Side-chain recognition between a nanobody and an MmcQ/YjbR family protein

The target is a bacterial MmcQ/YjbR family DNA-binding protein: MTLDGFRRMALGLPEVTEEAHMGHPDFRVRGKIFATLCAPSAEWGMVKLTPEQQDAFVDSAPAVFTPVKGGWGRGGATNVRLRAATARILRPALMTAWSNAAPRSLTAAAGPSTRRPSRSRNRQ

The starting nanobody, numbered sequentially along its chain, is: QVQLVESGGGSVQAGGSLRLSCAASGNVSSLLVMGWFRQGPGKEREGVASITLLIGKAYYTDSVKGRFTISQDNAKNTIYLQMNSLKPEDTAMYFCAGIVGGNWRWSDPSSYDYWGRGTQVTVSS

Backbone model:
């Protein structure tokens, strides 16, 4: 997965905006950050998960997902190794992080996969 | 916006098997987790098994591990609970439930946004 691939996938989710936080791209829904890029370096992204969600993703793809070090990681913040990530693995992680940040009215009404994006292979 | 309909309940002798089904309809693409809860006579509702629909991670309460298997059929928007080696203490009303977002815990009923009406499972000794 490239930086641009991660970026496009995050922006494809409902009501996502891209901003910067301490010089790194971040992705927000309704003002809340759910994912970032280029921290600690250009090889990495990050998704904000819960500890239970983090365990599921780390177990399924340990080459891609690792907890952020320290208290952020214990709270569920999860690093994404871009070189190892595929769309099949990354899309669920981004959708899950987005659903944690989005208000219930948005997740119940729209759903991450119900927006009409050009990406339909997981829906076919 | 999501409807959940259980089926497959019934009566069986101890040691027998049943397979429960839960079909989801409506805005099914919003579902992140589906699972099974049960409530026995005079008991609180408890989590039995759940599955993350996007990655297939399954969770089980300790009392059913090795006997129950949760699975999914994405084409039919359906989950199953295969219940083997049934015991009288498995007798309960079984409920299907679904999560569409938020900070969830698989065994916490308050994490679930949608619920089915339930299907009765009765295991006689």
């Amino acid at each position: 997965m490239t930086l641009d691939g991660f970026r496009r996938m995050a922006l494809g989710l409902p009501e996502v905006t891209e901003e910067a936080h301490m010089g790194h791209p971040d992705f927000r829904v309704r003002g809340k950050i759910f994912a970032t890029l280029c921290a600690p370096s250009a090889e990495w992204g990050m998704v904000k998960l819960t500890p239970e969600q983090q365990d599921a993703f780390v177990d399924s793809a340990p080459a891609v997902f690792t907890p952020v070090k320290g208290g952020w990681g214990r709270g569920g913040a999860t690093n994404v190794r871009l070189r190892a990530a595929t769309a099949r693995i990354l899309r669920p992680a981004l959708m899950t992080a987005w659903s944690n940040a989005a208000p219930r009215s948005l997740t119940a009404a729209a759903g991450p996969s119900t927006r009409r994006p050009s990406r339909s292979r997981n829906r076919q | 916006q999501v409807q959940l309909v259980e089926s497959g309940g019934g009566s069986v002798q101890a040691g027998g098997s049943l397979r429960l089904s839960c079909a989801a309809s409506g805005n099914v693409s919003s579902l992140l987790v589906m699972g099974w809860f049960r409530q026995g006579p005079g008991k609180e509702r408890e989590g039995v098994a759940s599955i993350t629909l996007l990655i297939g991670k399954a969770y089980y309460t300790d009392s059913v591990k090795g006997r129950f298997t949760i699975s999914q059929d994405n084409a039919k928007n359906t989950i199953y609970l295969q219940m083997n080696s049934l015991k009288p203490e498995d007798t309960a009303m079984y409920f299907c439930a679904g999560i569409v977002g938020g900070n969830w815990r698989w065994s916490d009923p308050s994490s679930y946004d949608y619920w089915g009406r339930g299907t009765q499972v009765t295991v006689s000794s």

All structures and binding effects here are computed predictions, untested by experiment.

(1) The first candidate has phenylalanine in place of Asn27 and leucine in place of Gly101. Asn27, in CDR1, hydrogen-bonds to the backbone of target Ala108 and Ala109, while Gly101, in CDR3, grazes target Ser99, Arg104 and Thr107. If both substitutions are introduced, binding is predicted to weaken. No reliable complex emerges. Phenylalanine cannot replace the amide's hydrogen bonds and leucine may crowd the target, so either could be responsible.

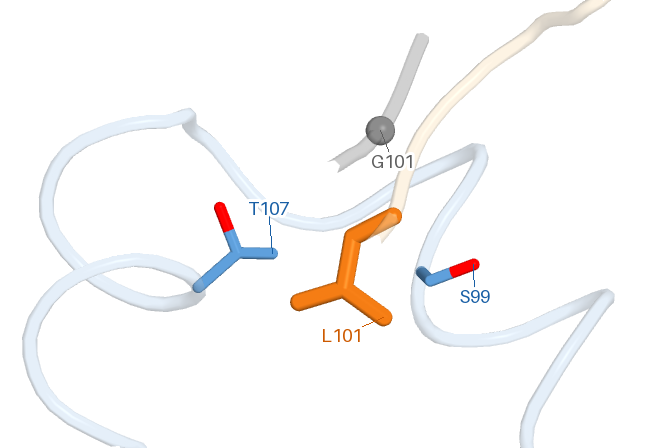
Leucine in place of Gly101 near target Ser99 and Thr107, with the old residue gray, the new orange and the target blue. Throughout, dashed lines are the polar contacts of just the one model drawn; the text goes by what most predictions agree on, which may be fewer bonds.

(2) Tyrosine replaces Arg105 and proline replaces Asp113, both in CDR3. Arg105 only brushes target Glu52, whereas Asp113 lies against target Arg104 in a salt bridge. Binding is expected to fall below that of the working design. The placement becomes uncertain, perhaps because proline cannot pair with arginine, though tyrosine may contribute.

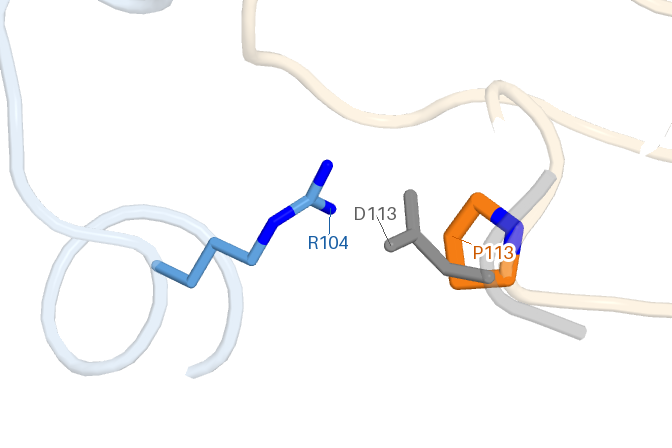
Proline in place of Asp113, with target Arg104.

(3) Valine takes the place of the hydrogen-bonding Asn27, and serine that of the lightly touching Gly101. In the model, this pair seems to hurt binding. The complex is poorly defined. Valine has no polar side-chain group, and even serine may restrict a bend that glycine allows.

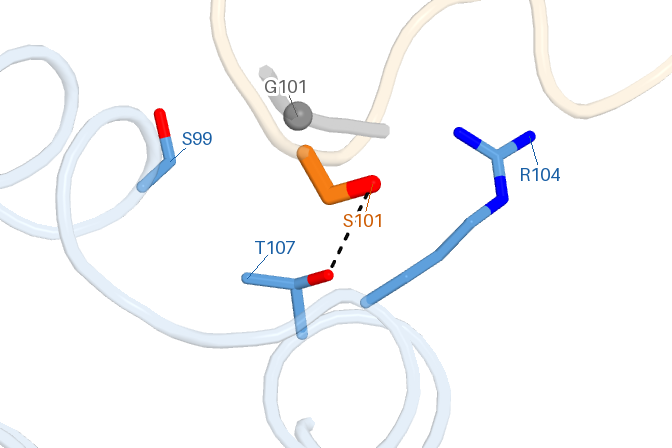
Serine in place of Gly101, with target Ser99, Arg104 and Thr107.

(4) Proline stands in place of Leu54, a CDR2 residue resting on Pro92 and Met95 of a target helix. The prediction classes this substitution as affinity-reducing. No dependable binding mode is found. Proline probably both shortens the nonpolar reach toward that helix and constrains the loop.

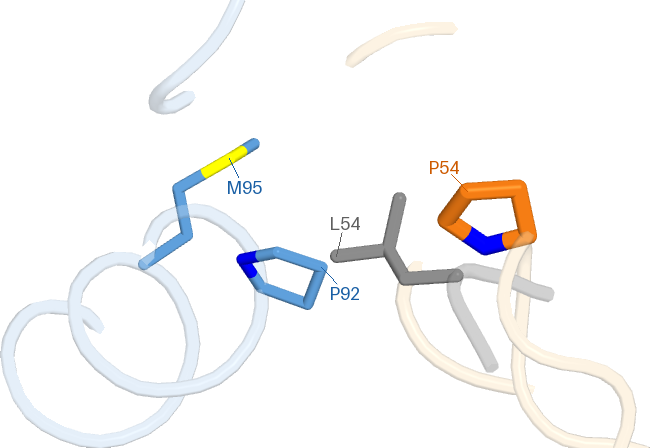
Proline in place of Leu54, overlaid on the working design's pose beside target Pro92 and Met95.

(5) This candidate has threonine in place of Asn27, the partner of the target backbone, and tyrosine in place of Ser29, which skims target Pro112 and Ser113. It shows reduced predicted binding. Its position on the target is unresolved. Threonine is polar but may be too short to stand in for asparagine, or the tyrosine ring may not fit.

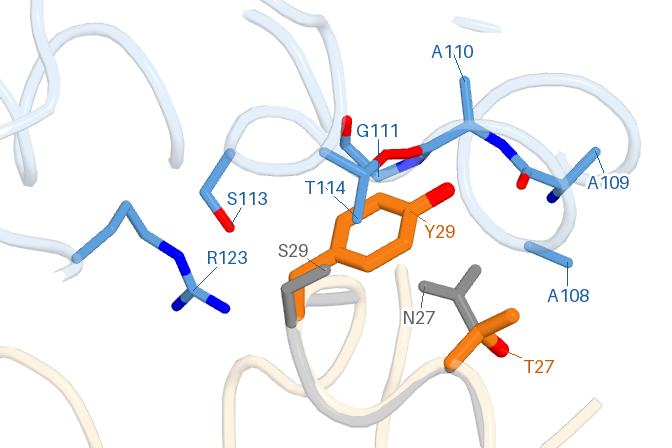
Threonine at 27 and tyrosine at 29, overlaid on the working design's pose near target Ala108 to Thr114.

(6) Arginine replaces Lys57 and histidine replaces Gly102. Lys57, in CDR2, contacts target Ala56 and forms a salt bridge with target Asp59; Gly102 shares a backbone-to-backbone hydrogen bond with target Ser99. With these substitutions, binding is predicted to weaken. No convincing complex forms. Since arginine preserves the charge, the likelier difficulty is a ring where two backbones meet, although neither change is tried alone.

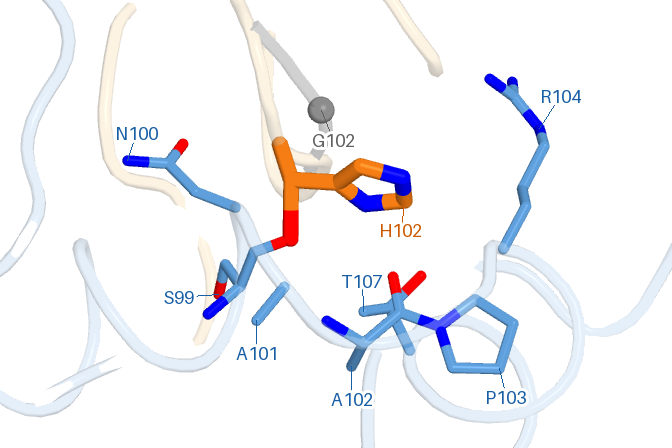
Histidine in place of Gly102, with target Ser99 to Arg104 and Thr107.

(7) Serine goes in place of Gly102, the partner of target Ser99, and threonine in place of Trp104, which lies on target Glu52 and Gln53. Binding is expected to decrease relative to the working design. The model cannot settle on an orientation. Threonine gives up a broad aromatic surface, and serine may disturb the close backbone approach.

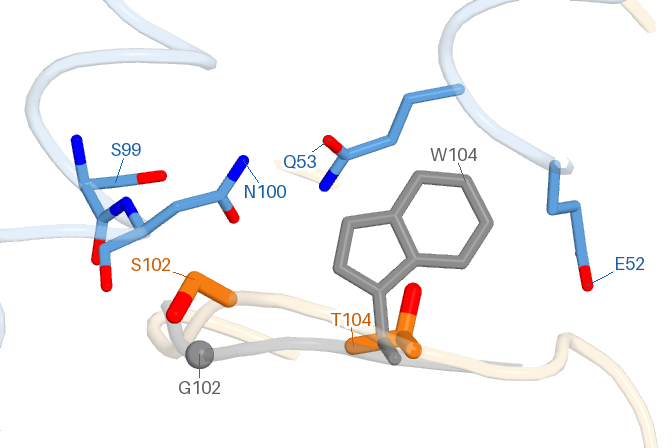
Serine at 102 and threonine at 104, overlaid on the working design's pose with target Glu52, Gln53, Ser99 and Asn100.

(8) Proline alone replaces Gly101, which sits lightly against target Ser99, Arg104 and Thr107. The substitution seems to hurt predicted binding. Again the placement is unreliable. Together with the leucine and serine candidates, this suggests that the loop needs glycine's small size or flexibility here.

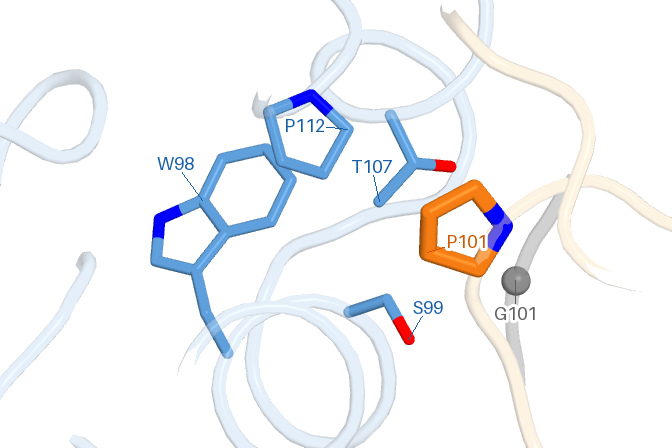
Proline in place of Gly101, overlaid on the working design's pose with target Trp98, Ser99, Thr107 and Pro112.

(9) Phenylalanine takes the place of Leu32, a CDR1 residue that scarcely reaches target Ser99. The prediction classes it as affinity-enhancing. The ring settles against target Met95, Thr96, Ser99 and Pro112, apparently filling space between a helix and a loop that leucine leaves open. This candidate becomes the working design.

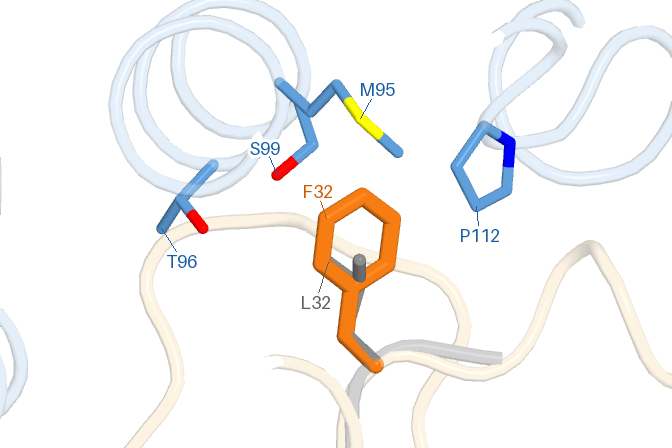
Phenylalanine in place of Leu32, with target Met95, Thr96, Ser99 and Pro112.

(10) Serine replaces Gly56, which has no consistent target contact, and isoleucine replaces Trp106, which lies against target Glu52 and hydrogen-bonds to it through the main chain. The candidate shows greatly improved predicted binding. Ile106 keeps both interactions, Ser56 makes no lasting contact, and binder Trp104 stops resting on Glu52. These contacts do not explain the gain, and neither substitution can be credited alone. Both are carried forward.

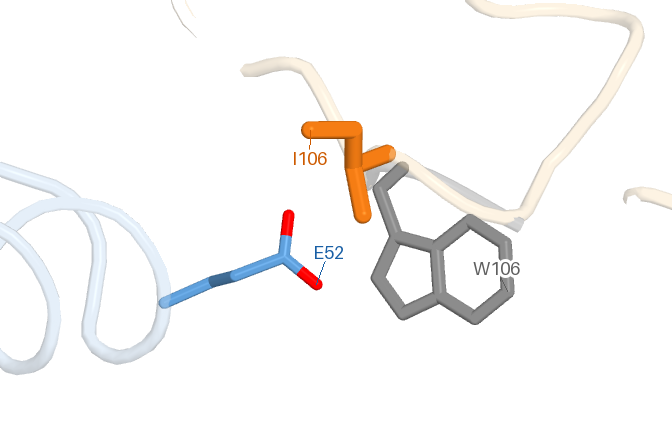
Isoleucine in place of Trp106, with target Glu52.

(11) This candidate has asparagine in place of Ser30, which grazes target Thr107, Ala108 and Gly111, and methionine in place of Gly102, the backbone partner of target Ser99. If both are introduced, binding is predicted to weaken sharply. No trustworthy complex results. Methionine may obstruct the backbone pairing, as histidine and serine may, but asparagine could also be responsible.

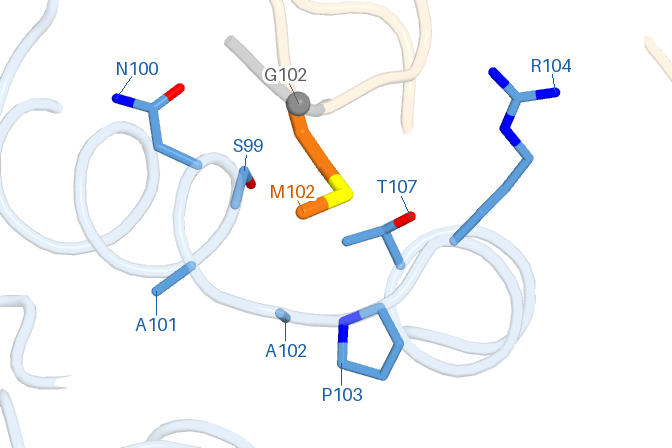
Methionine in place of Gly102, with target Ser99 to Arg104 and Thr107.

(12) Proline replaces Leu54, which covers target Pro92 and Met95, and tyrosine replaces Asp113, the charge partner of target Arg104. Binding is expected to drop far below that of the working design. The arrangement is left uncertain. Proline at 54 is already unfavorable alone, so the cost of removing the acidic group remains unknown.

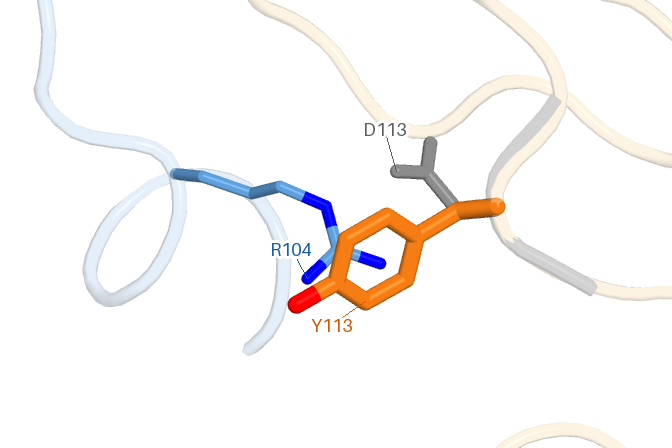
Tyrosine in place of Asp113, overlaid on the working design's pose with target Arg104.

(13) Histidine stands in place of Lys57, which touches target Ala56 and pairs with Asp59, and lysine in place of Arg105, which brushes target Glu52. In the model, the pair seems to help binding. His57 keeps the Ala56 contact without the salt bridge, and Lys105 remains peripheral. Binder Ser30 now meets target Ala108, Leu54 reaches target Pro112, and Asn103 trades contact with target Thr50 for a backbone hydrogen bond to Asn100. Binder Phe32 leaves target Thr96, and Asp113 lies less closely on target Arg104 while retaining its salt bridge. A small resettling of the interface may explain the gain, which cannot be assigned to either substitution. Both enter the working design.

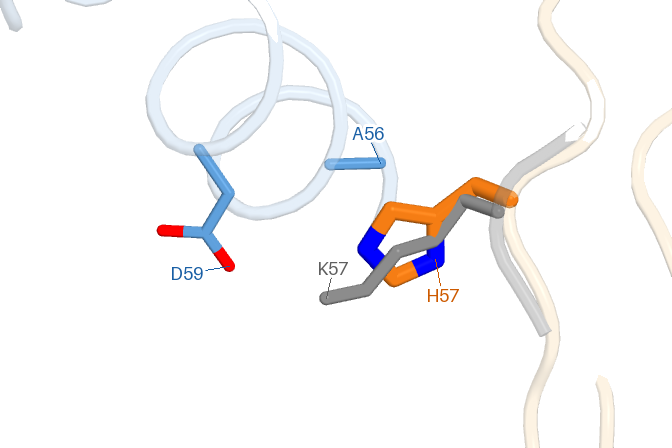
Histidine in place of Lys57, with target Ala56 and Asp59.

(14) Methionine replaces Leu31, which skims target Pro112, and glutamate replaces Phe32, now seated on target Ser99, Gly111 and Pro112. The prediction classes this candidate as strongly affinity-reducing. It has no well-defined bound position. A carboxylate probably suits this uncharged patch poorly, in keeping with the benefit of phenylalanine, though methionine's share is unknown.

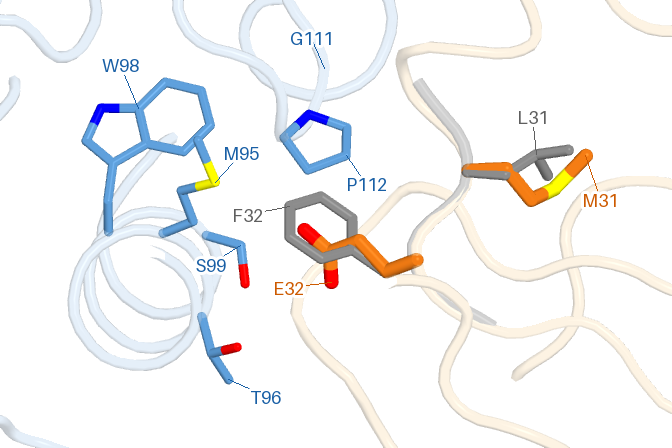
Methionine at 31 and glutamate at 32, overlaid on the working design's pose with target Met95, Thr96, Trp98, Ser99, Gly111 and Pro112.

(15) Asparagine alone takes the place of Ser30, which rests on target Ala108. The candidate shows greatly reduced predicted binding. Asn30 hydrogen-bonds to the Ala108 backbone and touches target Gly111, but binder Asn27 loses its own bond to Ala108, and Leu54 leaves target Pro112. Binder Tyr59 exchanges packing on target Glu52 for a hydrogen bond to its backbone, and the Gly101 backbone bonds to target Arg104. The larger side chain may displace Asn27 and shift the fit, at a cost the new bonds do not repay.

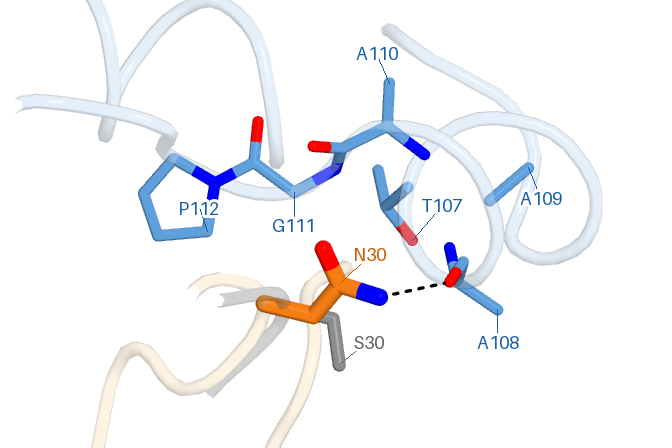
Asparagine in place of Ser30, with target Thr107 to Pro112.

The best design overall is candidate 13, carrying Phe32, Ser56, His57, Lys105 and Ile106. It has a confidently modeled interface and is predicted to bind far better than the start: QVQLVESGGGSVQAGGSLRLSCAASGNVSSLFVMGWFRQGPGKEREGVASITLLISHAYYTDSVKGRFTISQDNAKNTIYLQMNSLKPEDTAMYFCAGIVGGNWKISDPSSYDYWGRGTQVTVSS

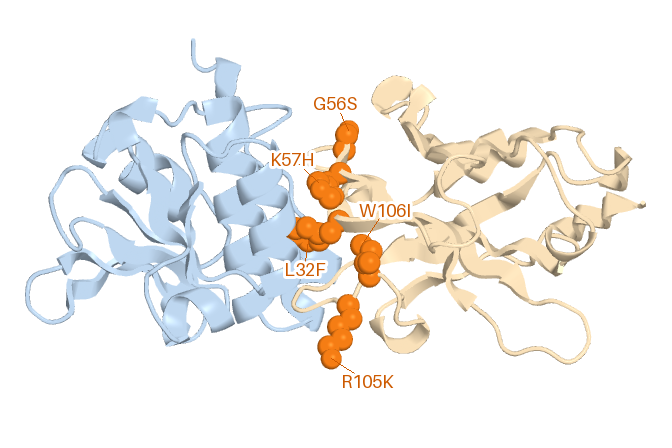
The final complex, with the target pale blue, the binder pale orange and side chains that differ from the start as orange spheres.

The predictions favor nonpolar coverage of this target's helices and the loop at Pro112. Binder position 32 suits an aromatic ring against target Ser99, Gly111 and Pro112. Leu54 covers target Pro92, Met95 and Pro112, and Ile55 covers target Ala56, Phe57 and Pro92. Binder Tyr59 and Ile106 rest on target Glu52, and Trp104 on target Gln53 and Thr96. Position 106 does not need an aromatic ring, nor position 57 a salt bridge.

The favored polar contacts largely involve backbone: binder Asn27 with target Ala108, Val100 with Thr107, Gly102 with Ser99, and Asn103 with Asn100. Acidic Asp113 on the binder complements target Arg104. The predictions favor keeping binder positions 30, 101 and 102 small, and avoiding asparagine at 30 and proline at 54 or 101. Paired substitutions also argue, less firmly, against a charge at 32 and against replacing binder Asn27, Gly102, Trp104 or Asp113.